Side-chain changes in a nanobody directed at an insect BTB domain

The target was a BTB domain-containing protein from Neoptera, a large group of winged insects, and the sequence used may represent a single domain of it. The site lay near its C-terminus, where a helical surface runs into a loop at the end of the chain. The binder was a nanobody of 122 residues. All structures and binding outcomes described here came from computational prediction, and none was measured.

Target sequence: MASPKDPQQFCVRWNSYQSNLQSAFPKLLTNEHFVDVTLACESRMVKCHKVVLSACSAYFEKLLVQNPCQHPIIFMKDMKYWEVQALVDFMYKGEVNVTQDELASLLKAAEALEVRGLCGQQV

Starting nanobody sequence: QVQLVESGGGLVQAGASLRLSCAASGSTSGLLVFRAGWYRQAPGKQRELVAAISMLTGNANYADSVKGRFTISRDRAKNMVYLQMNSLKPEDTAVYYCNFNYIGGGIIENSWGQGTQVTVSS

Predicted structure:
């Protein structure tokens, strides 16, 4: 029992906090709200968020932390647009639909970008 | 889930070599194994990464404590992974576990082996 001088504290918890954030980020991507980085690939562009890319990719984390810029454009050389788009969808949603024939190519692109969840288990 | 079997552990003197192997104990048909690794756990310590390899590209990475002494390799066709351990030190004493990351049925999964003991006496 706490002393009379140290009032007890209560944990106020939002039980759906994680699921709320998980649903919010894809909407920010679709609506392009607060976007602060552009991935350029095959003459197309994907506008997205540094915080999501950095949280989901060690490659982007290192690059963006070391090179502060208000809205960088990152050229995705030697990658196909569908691979970039699929990996961004994976980073925002935690899943992506691809065909069997596309899977090896996607995983090689994920390895190049060090995408967490596709680069193996961290202990 | 894929069941993994490690082999090649044992008791050796400092400076000796061992080669660990890891294979699935059944069919891997219909699975894409894309990454494999070796981890180790000494008594009273947390499990740590030793080496990992992309099954797709062959790119490998190593813990600093084993660079230059250990080599990870794979046989992509057989879905096997190996760890060549040279210049063994007493500090390398641990249970060594292999881990595969794979996709089957649209799900990313991983499997761990039961472990193989490596003991290096001084």
């Amino acid at each position: 029992m706490a002393s009379p001088k140290d009032p007890q504290q209560f944990c106020v918890r939002w039980n759906s906090y994680q699921s709320n954030l998980q649903s919010a980020f894809p909407k920010l991507l679709t609506n392009e709200h607060f976007v602060d980085v552009t991935l350029a690939c095959e003459s197309r562009m994907v506008k997205c968020h540094k915080v999501v890319l950095s949280a989901c990719s060690a490659y982007f984390e290192k690059l963006l932390v070391q090179n502060p810029c208000q809205h960088p454009i990152i050229f995705m050389k030697d990658m196909k647009y569908w691979e970039v788009q699929a990996l961004v969808d994976f980073m925002y949603k935690g899943e992506v639909n691809v065909t069997q024939d596309e899977l090896a190519s996607l995983l090689k692109a994920a390895e190049a970008l060090e995408v967490r969840g596709l680069c193996g288990q961290q202990v | 889930q894929v069941q993994l079997v490690e082999s090649g552990g044992g008791l050796v003197q400092a400076g000796a070599s061992l080669r660990l192997s890891c294979a699935a104990s059944g069919s891997t048909s219909g699975l894409l194994v894309f990454r494999a690794g070796w981890y180790r756990q000494a008594p009273g310590k947390q499990r740590e990464l030793v080496a990992a390899i992309s099954m797709l590209t062959g790119n490998a990475n190593y813990a600093d404590s084993v660079k230059g002494r250990f080599t990870i390799s794979r046989d992509r066709a057989k879905n096997m992974v190996y760890l060549q351990m040279n210049s063994l030190k007493p500090e390398d004493t641990a249970v060594y576990y292999c881990n595969f990351n794979y996709i089957g049925g649209g799900i990313i999964e991983n499997s761990w082996g039961q472990g193989t003991q490596v003991t290096v006496s001084s």

Residues are numbered sequentially along each chain, without an antibody numbering scheme. In the starting model, the nanobody's Leu32 and Phe34 (CDR1), Leu56 (CDR2), and Ile103 and Ile108 (CDR3) covered a hydrophobic patch formed by the target's Leu103, Leu107 and Leu118. Ser54, Thr57 and Asn59 of CDR2 made hydrogen bonds to the target's Glu111, while Arg35 of CDR1 bonded to the backbone of the target's Cys119. Each variant was built on the best design so far, called the baseline, and compared with it.

1. Changing Asn101 to Tyr in CDR3 left the ranking about the same. Asparagine had rested against the target's Gly120, and tyrosine did likewise, while the binder's Leu32 picked up a contact with the target's Ala104. The larger ring apparently found room but little new to engage. The starting design remained the baseline.

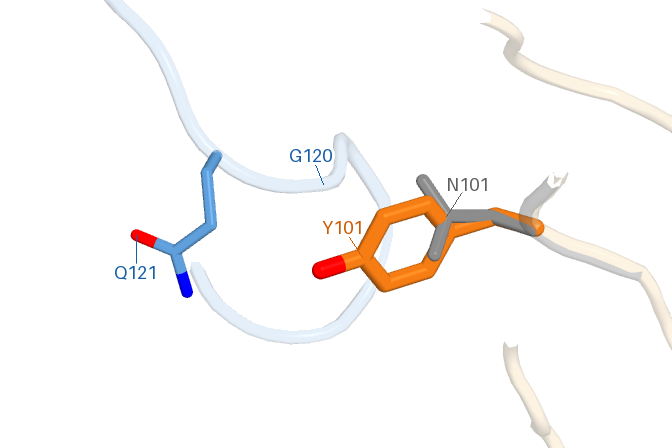
The change of Asn101 to Tyr is shown near the target's Gly120 and Gln121, with the old side chain gray, the new one orange and target residues blue. In every panel, a dashed line is a polar contact in that particular model; the text goes by what most predictions agree on, which may be fewer bonds.

2. The variant with Ile108 changed to His in CDR3 was less likely to bind, by the model. Isoleucine had lain against the target's Leu118, whereas with histidine the complex could not be placed reliably. A polar imidazole is probably a poor substitute for an aliphatic group beside a leucine. The change was dropped.

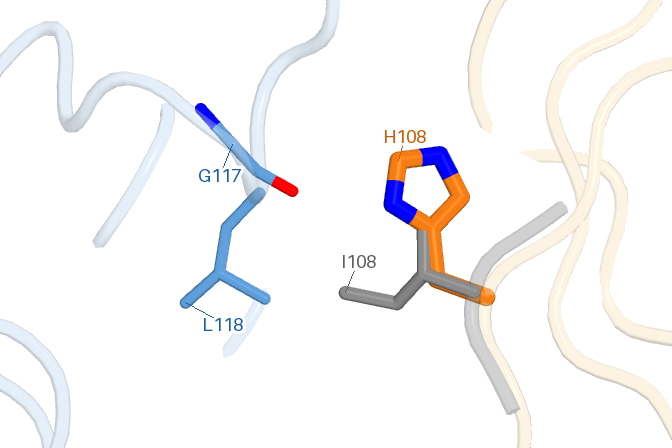
Ile108 to His is shown with the target's Gly117 and Leu118.

3. Changing Leu32 to Tyr in CDR1 was computed to be favorable. Leucine had touched the target's Leu103 and Leu107; tyrosine kept both contacts and also reached Ala104. A broad ring plausibly covered this nonpolar face of the helix more fully. The Ala104 contact alone was a weak explanation, since it had also appeared in the first variant without benefit. Tyr32 entered the baseline.

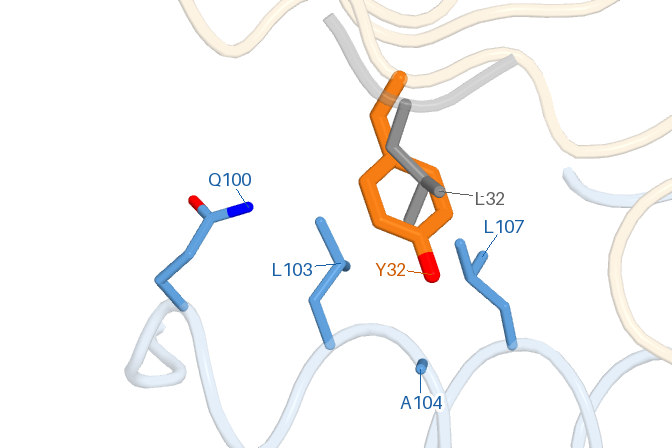
Leu32 to Tyr is shown with the target's Gln100, Leu103, Ala104 and Leu107.

4. Replacing the neighboring Leu31 with Met made no appreciable difference to the prediction. Neither side chain kept a consistent contact with the target, so one hydrophobic residue had simply replaced another outside the interface. Membership in a CDR does not guarantee a part in binding. Leu31 was retained.

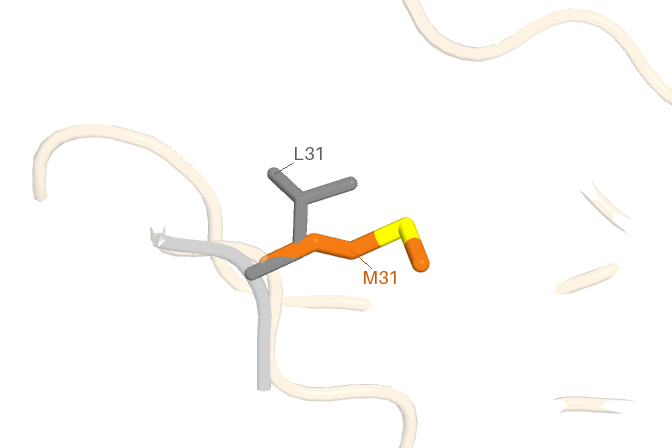
Leu31 to Met is shown, with no target residue near enough to be drawn.

5. A change of Asn110 to Glu in CDR3 was expected to enhance affinity. Neither residue made lasting contact with the target, but the interface shifted elsewhere. The binder's Phe34 gained a contact with the target's Cys119, and Arg35 came to lie against the target's Gln121 and hydrogen-bond to its backbone. The effect therefore seemed indirect, perhaps through the new negative charge helping to position Arg35, although the contacts did not establish this. Glu110 was carried forward.

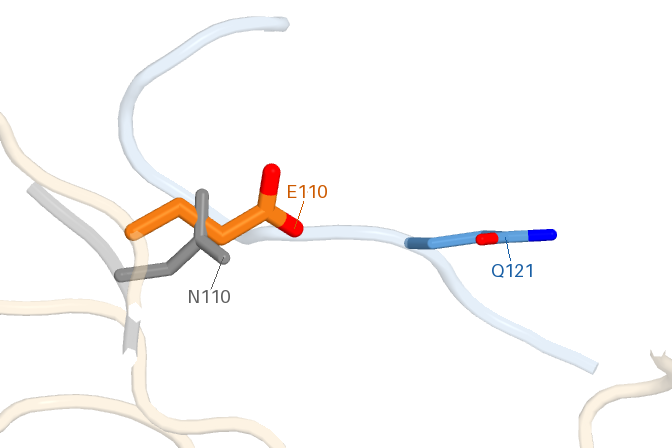
Asn110 to Glu is shown with the target's Gln121.

6. With Thr57 changed to Ile in CDR2, the design ranked far lower. Threonine had touched the target's Lys108 and made a hydrogen bond to Glu111; the isoleucine variant yielded no dependable binding arrangement. Both side chains branch at the beta carbon, but isoleucine is larger and has no hydroxyl. It probably cost the carboxylate a partner while putting hydrocarbon beside two charged residues. The baseline kept Thr57.

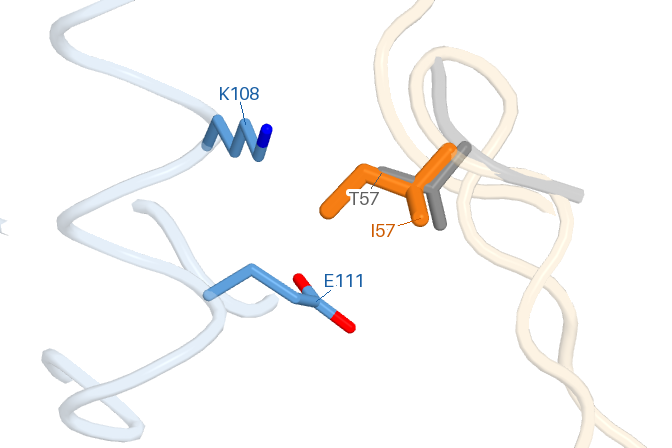
Thr57 to Ile is shown with the target's Lys108 and Glu111.

7. Changing Ile103 to Val in CDR3 was computed to be strongly unfavorable. The binder's isoleucine had fitted against the target's Leu103 and Leu107, and with valine the model no longer settled on a convincing complex. Valine is just one carbon smaller, which suggested that this patch needed the full reach of isoleucine as well as its hydrophobic character. The variant was discarded.

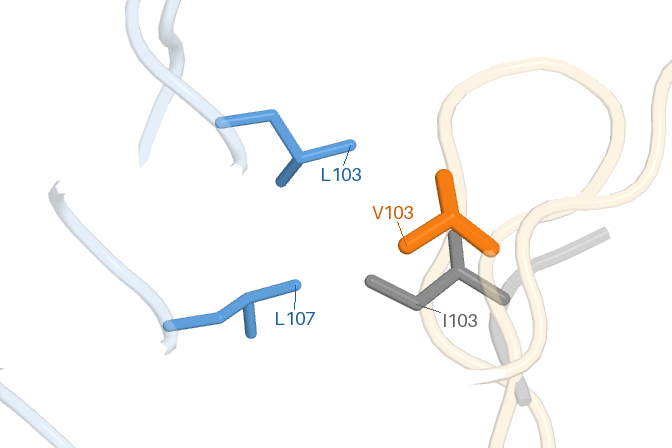
The binder's Ile103 to Val change is shown with the target's Leu103 and Leu107.

8. The change of Phe34 to Tyr in CDR1 was expected to reduce affinity sharply. Phenylalanine had contacted the target's Leu107, Leu118 and Cys119. Tyrosine kept the two leucines and formed a hydrogen bond to the backbone of Leu118, but lost Cys119. The target's Gln121 also lost its contacts with the binder's Arg35 and framework Leu49, along with a hydrogen bond to framework Tyr39. Accommodating the hydroxyl may have displaced the target's terminal loop, at a cost that one new hydrogen bond could not repay. Phe34 stayed.

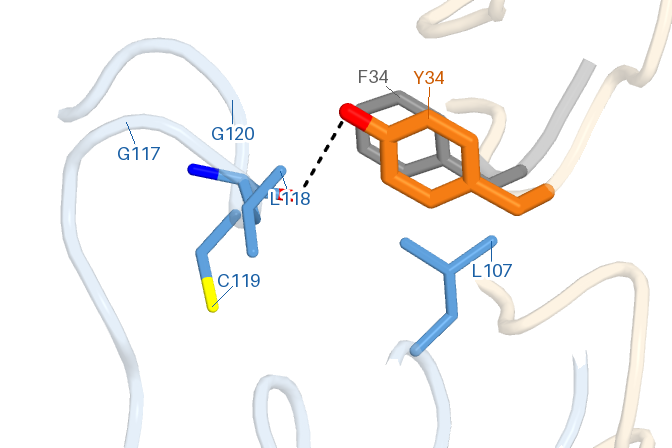
Phe34 to Tyr is shown with the target's Leu107 and the stretch from Gly117 to Gly120.

9. Two changes made together, Ser54 to Ala in CDR2 and Gly104 to Arg in CDR3, gave a variant that was superior by the score. Alanine gave up serine's hydrogen bond to the target's Glu111 but remained against that residue. Position 104 of the binder had no persistent target contact as either glycine or arginine. Elsewhere, the binder's Leu56, Thr57 and Arg35 gained contacts with the target's Ala104, Glu111 and Cys119, respectively. The serine bond was evidently dispensable here, perhaps because Thr57 and Asn59 still served the carboxylate. Neither change was tested alone, so the credit could not be divided, and both joined the baseline.

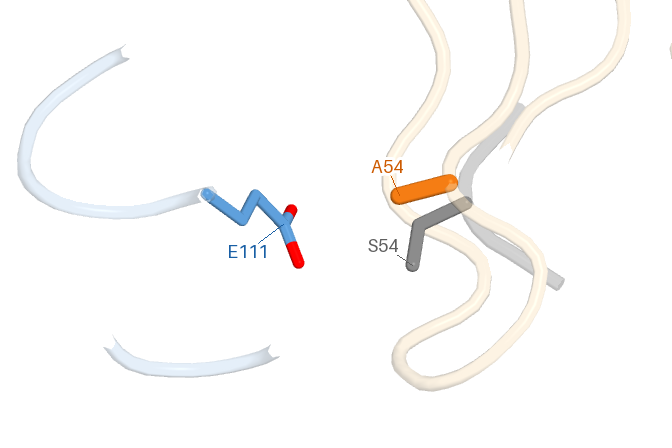
Ser54 to Ala is shown with the target's Glu111.

10. Combining Asn59 to Tyr in CDR2 with Ile108 to Thr in CDR3 made binding much less likely, by the model. In the baseline, Asn59 hydrogen-bonded to the target's Glu111, and Ile108 nestled against the target's Phe90, Gly117 and Leu118. No trustworthy placement emerged for the variant. A polar residue at position 108 could have been harmful, as histidine had been, but a bulky ring beside Glu111 could also have been responsible. Neither change was kept.

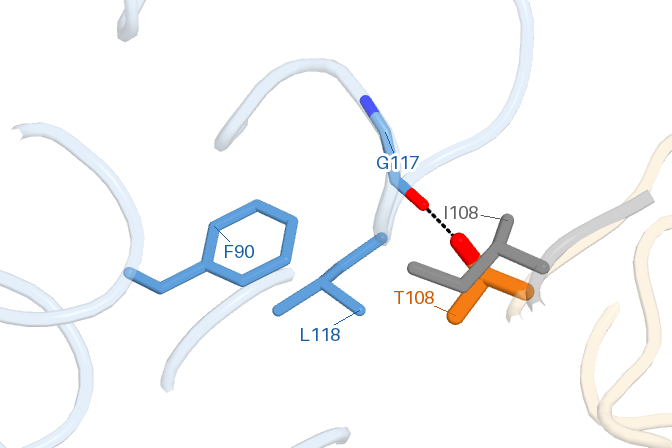
Ile108 to Thr is shown with the target's Phe90, Gly117 and Leu118.

11. Changing Arg35 to Ile in CDR1 sent the design far down the ranking. Arginine had extended along the target's Cys119, Gly120 and Gln121, bonding to the backbone of the last. Isoleucine reached only the first two, and its side chain cannot donate a hydrogen bond. The binder's Phe34, Leu49 and Ala54 also lost contacts with the target's Cys119, Gln122 and Glu111, respectively. A long side chain with a polar tip thus appeared to help hold the loop in place, and Arg35 was retained.

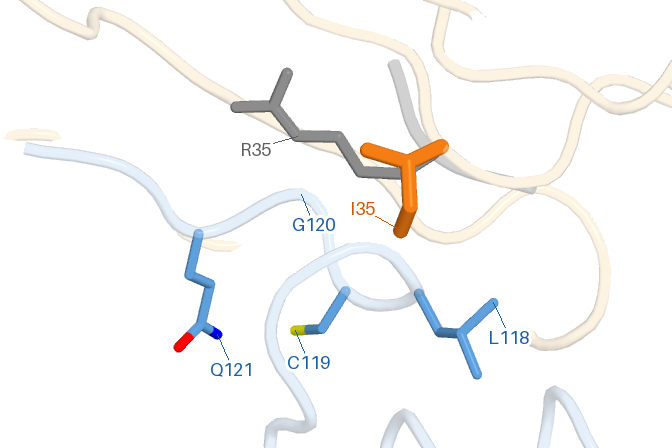
Arg35 to Ile is shown with the target's Leu118, Cys119, Gly120 and Gln121.

12. The pair Tyr32 to Phe in CDR1 and Asn61 to Met in CDR2 was markedly inferior by the score. Phenylalanine preserved the contacts with the target's Leu103 and Leu107 and added Ala104, which tyrosine no longer touched in this baseline. Asn61 had hydrogen-bonded to the target's Gln122 and to the backbone of Val123, against which it also rested; methionine held none of these contacts. The binder's Arg35 traded its backbone bond to Gln121 for one to Cys119 and lost its close fit against both. These losses pointed toward position 61, though the two changes were not separated. The baseline stood.

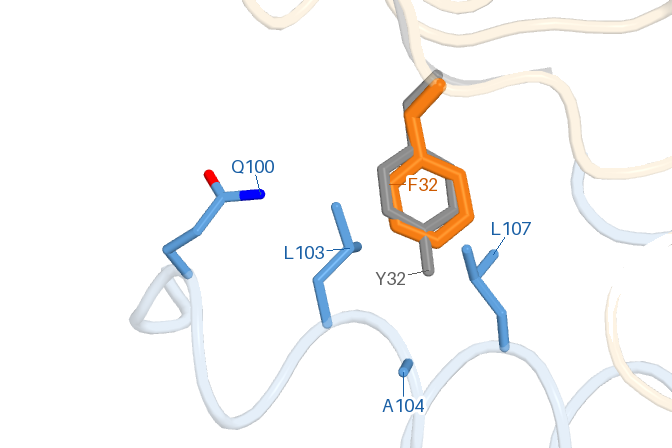
Tyr32 to Phe is shown with the target's Gln100, Leu103, Ala104 and Leu107.

13. Changing Asn61 to Ser on its own was computed to be roughly neutral. Serine reproduced the hydrogen bonds to the target's Gln122 and the Val123 backbone, as well as the contact with Val123. The end of the target chain apparently accepted either small polar side chain. With no clear gain, Asn61 remained.

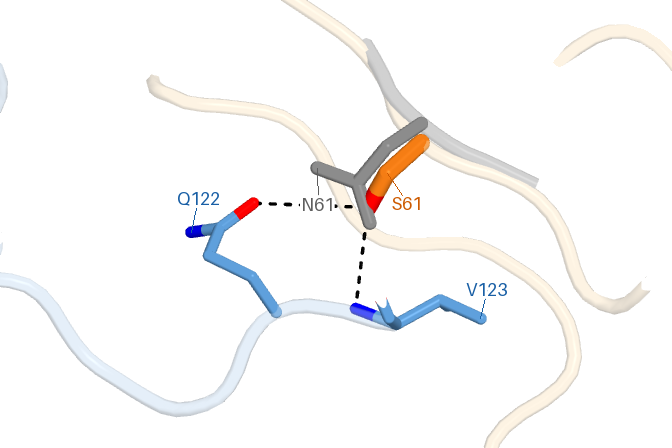
Asn61 to Ser is shown with the target's Gln122 and Val123.

14. A large reduction in affinity was expected when Asn101 was changed to Leu in CDR3. Asparagine had only grazed the target's Gly120, whereas leucine pressed against Leu118 and Cys119. Meanwhile the binder's Phe34 lost Cys119, and Arg35 lost both Gly120 and its backbone bond to Gln121. Size alone was an unlikely cause, since tyrosine had been tolerated in the starting design. More plausibly, the branched, nonpolar leucine turned toward the hydrophobic part of the loop and disturbed its existing partners. The change was rejected.

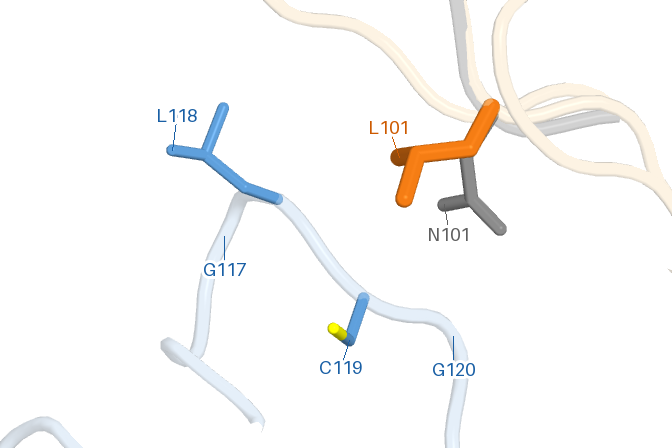
Asn101 to Leu is shown with the target's Gly117, Leu118, Cys119 and Gly120.

15. The variant carrying Phe34 to Ile in CDR1 and Asn61 to Phe in CDR2 ranked much lower. Isoleucine kept only the target's Leu118, giving up Leu107 and Cys119. Phenylalanine at position 61 merely brushed the target's Gln121, and the hydrogen bonds to Gln122 and Val123 disappeared. The binder's Arg35 and Tyr39 also lost contacts with Gln121, including the tyrosine's hydrogen bond. Either the missing ring at 34 or the missing polar group at 61 could account for the result, and neither change was adopted.

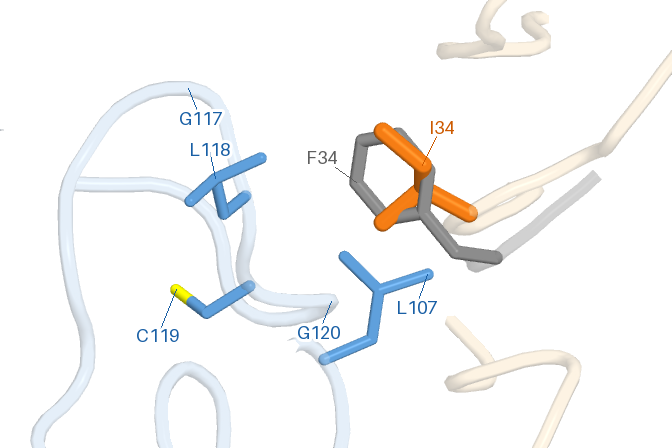
Phe34 to Ile is shown with the target's Leu107 and the stretch from Gly117 to Gly120.

The best design overall was variant 9, which carried Leu32 to Tyr, Ser54 to Ala, Gly104 to Arg and Asn110 to Glu. It ranked far higher than the starting nanobody, and its interface was predicted with confidence.

Final nanobody sequence: QVQLVESGGGLVQAGASLRLSCAASGSTSGLYVFRAGWYRQAPGKQRELVAAIAMLTGNANYADSVKGRFTISRDRAKNMVYLQMNSLKPEDTAVYYCNFNYIRGGIIEESWGQGTQVTVSS

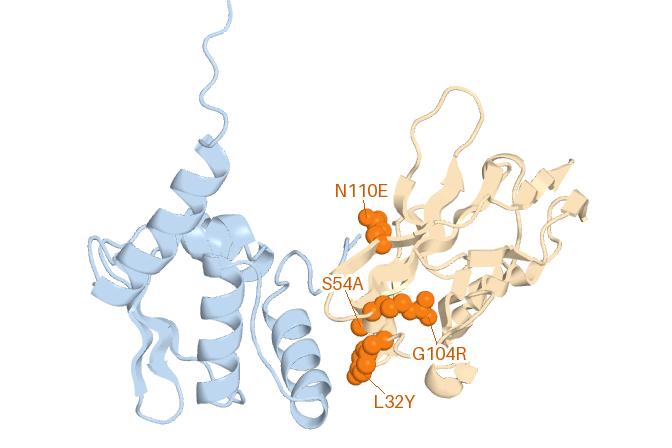
The whole final complex is shown with the target pale blue, the binder pale orange and the side chains that differ from the start as orange spheres.

Taken together, the predictions favored closely fitted hydrophobic coverage of the target's Leu103, Leu107 and Leu118. In the binder, this meant tyrosine over leucine at 32, phenylalanine at 34, and isoleucine at 103 and 108, with Leu56 alongside. At the target's Glu111, they favored the hydrogen-bonding Thr57 and Asn59, although only the former was tested alone, and alanine sufficed at 54. Along the target's tail from Cys119 to Val123, they favored the long, polar Arg35 and a small hydrogen-bonding residue, asparagine or serine, at 61, supported by framework Tyr39 and Leu49. Glu110 helped without steadily touching the target.

The predictions argued against shortening the binder's Ile103, adding a hydroxyl to Phe34, making position 108 polar, and placing branched hydrocarbon at 35, 57 or 101. Large nonpolar residues at 61 were also suspect, though seen only in paired changes. A new contact was generally a poor trade when it loosened the modelled hold on the target's C-terminal loop.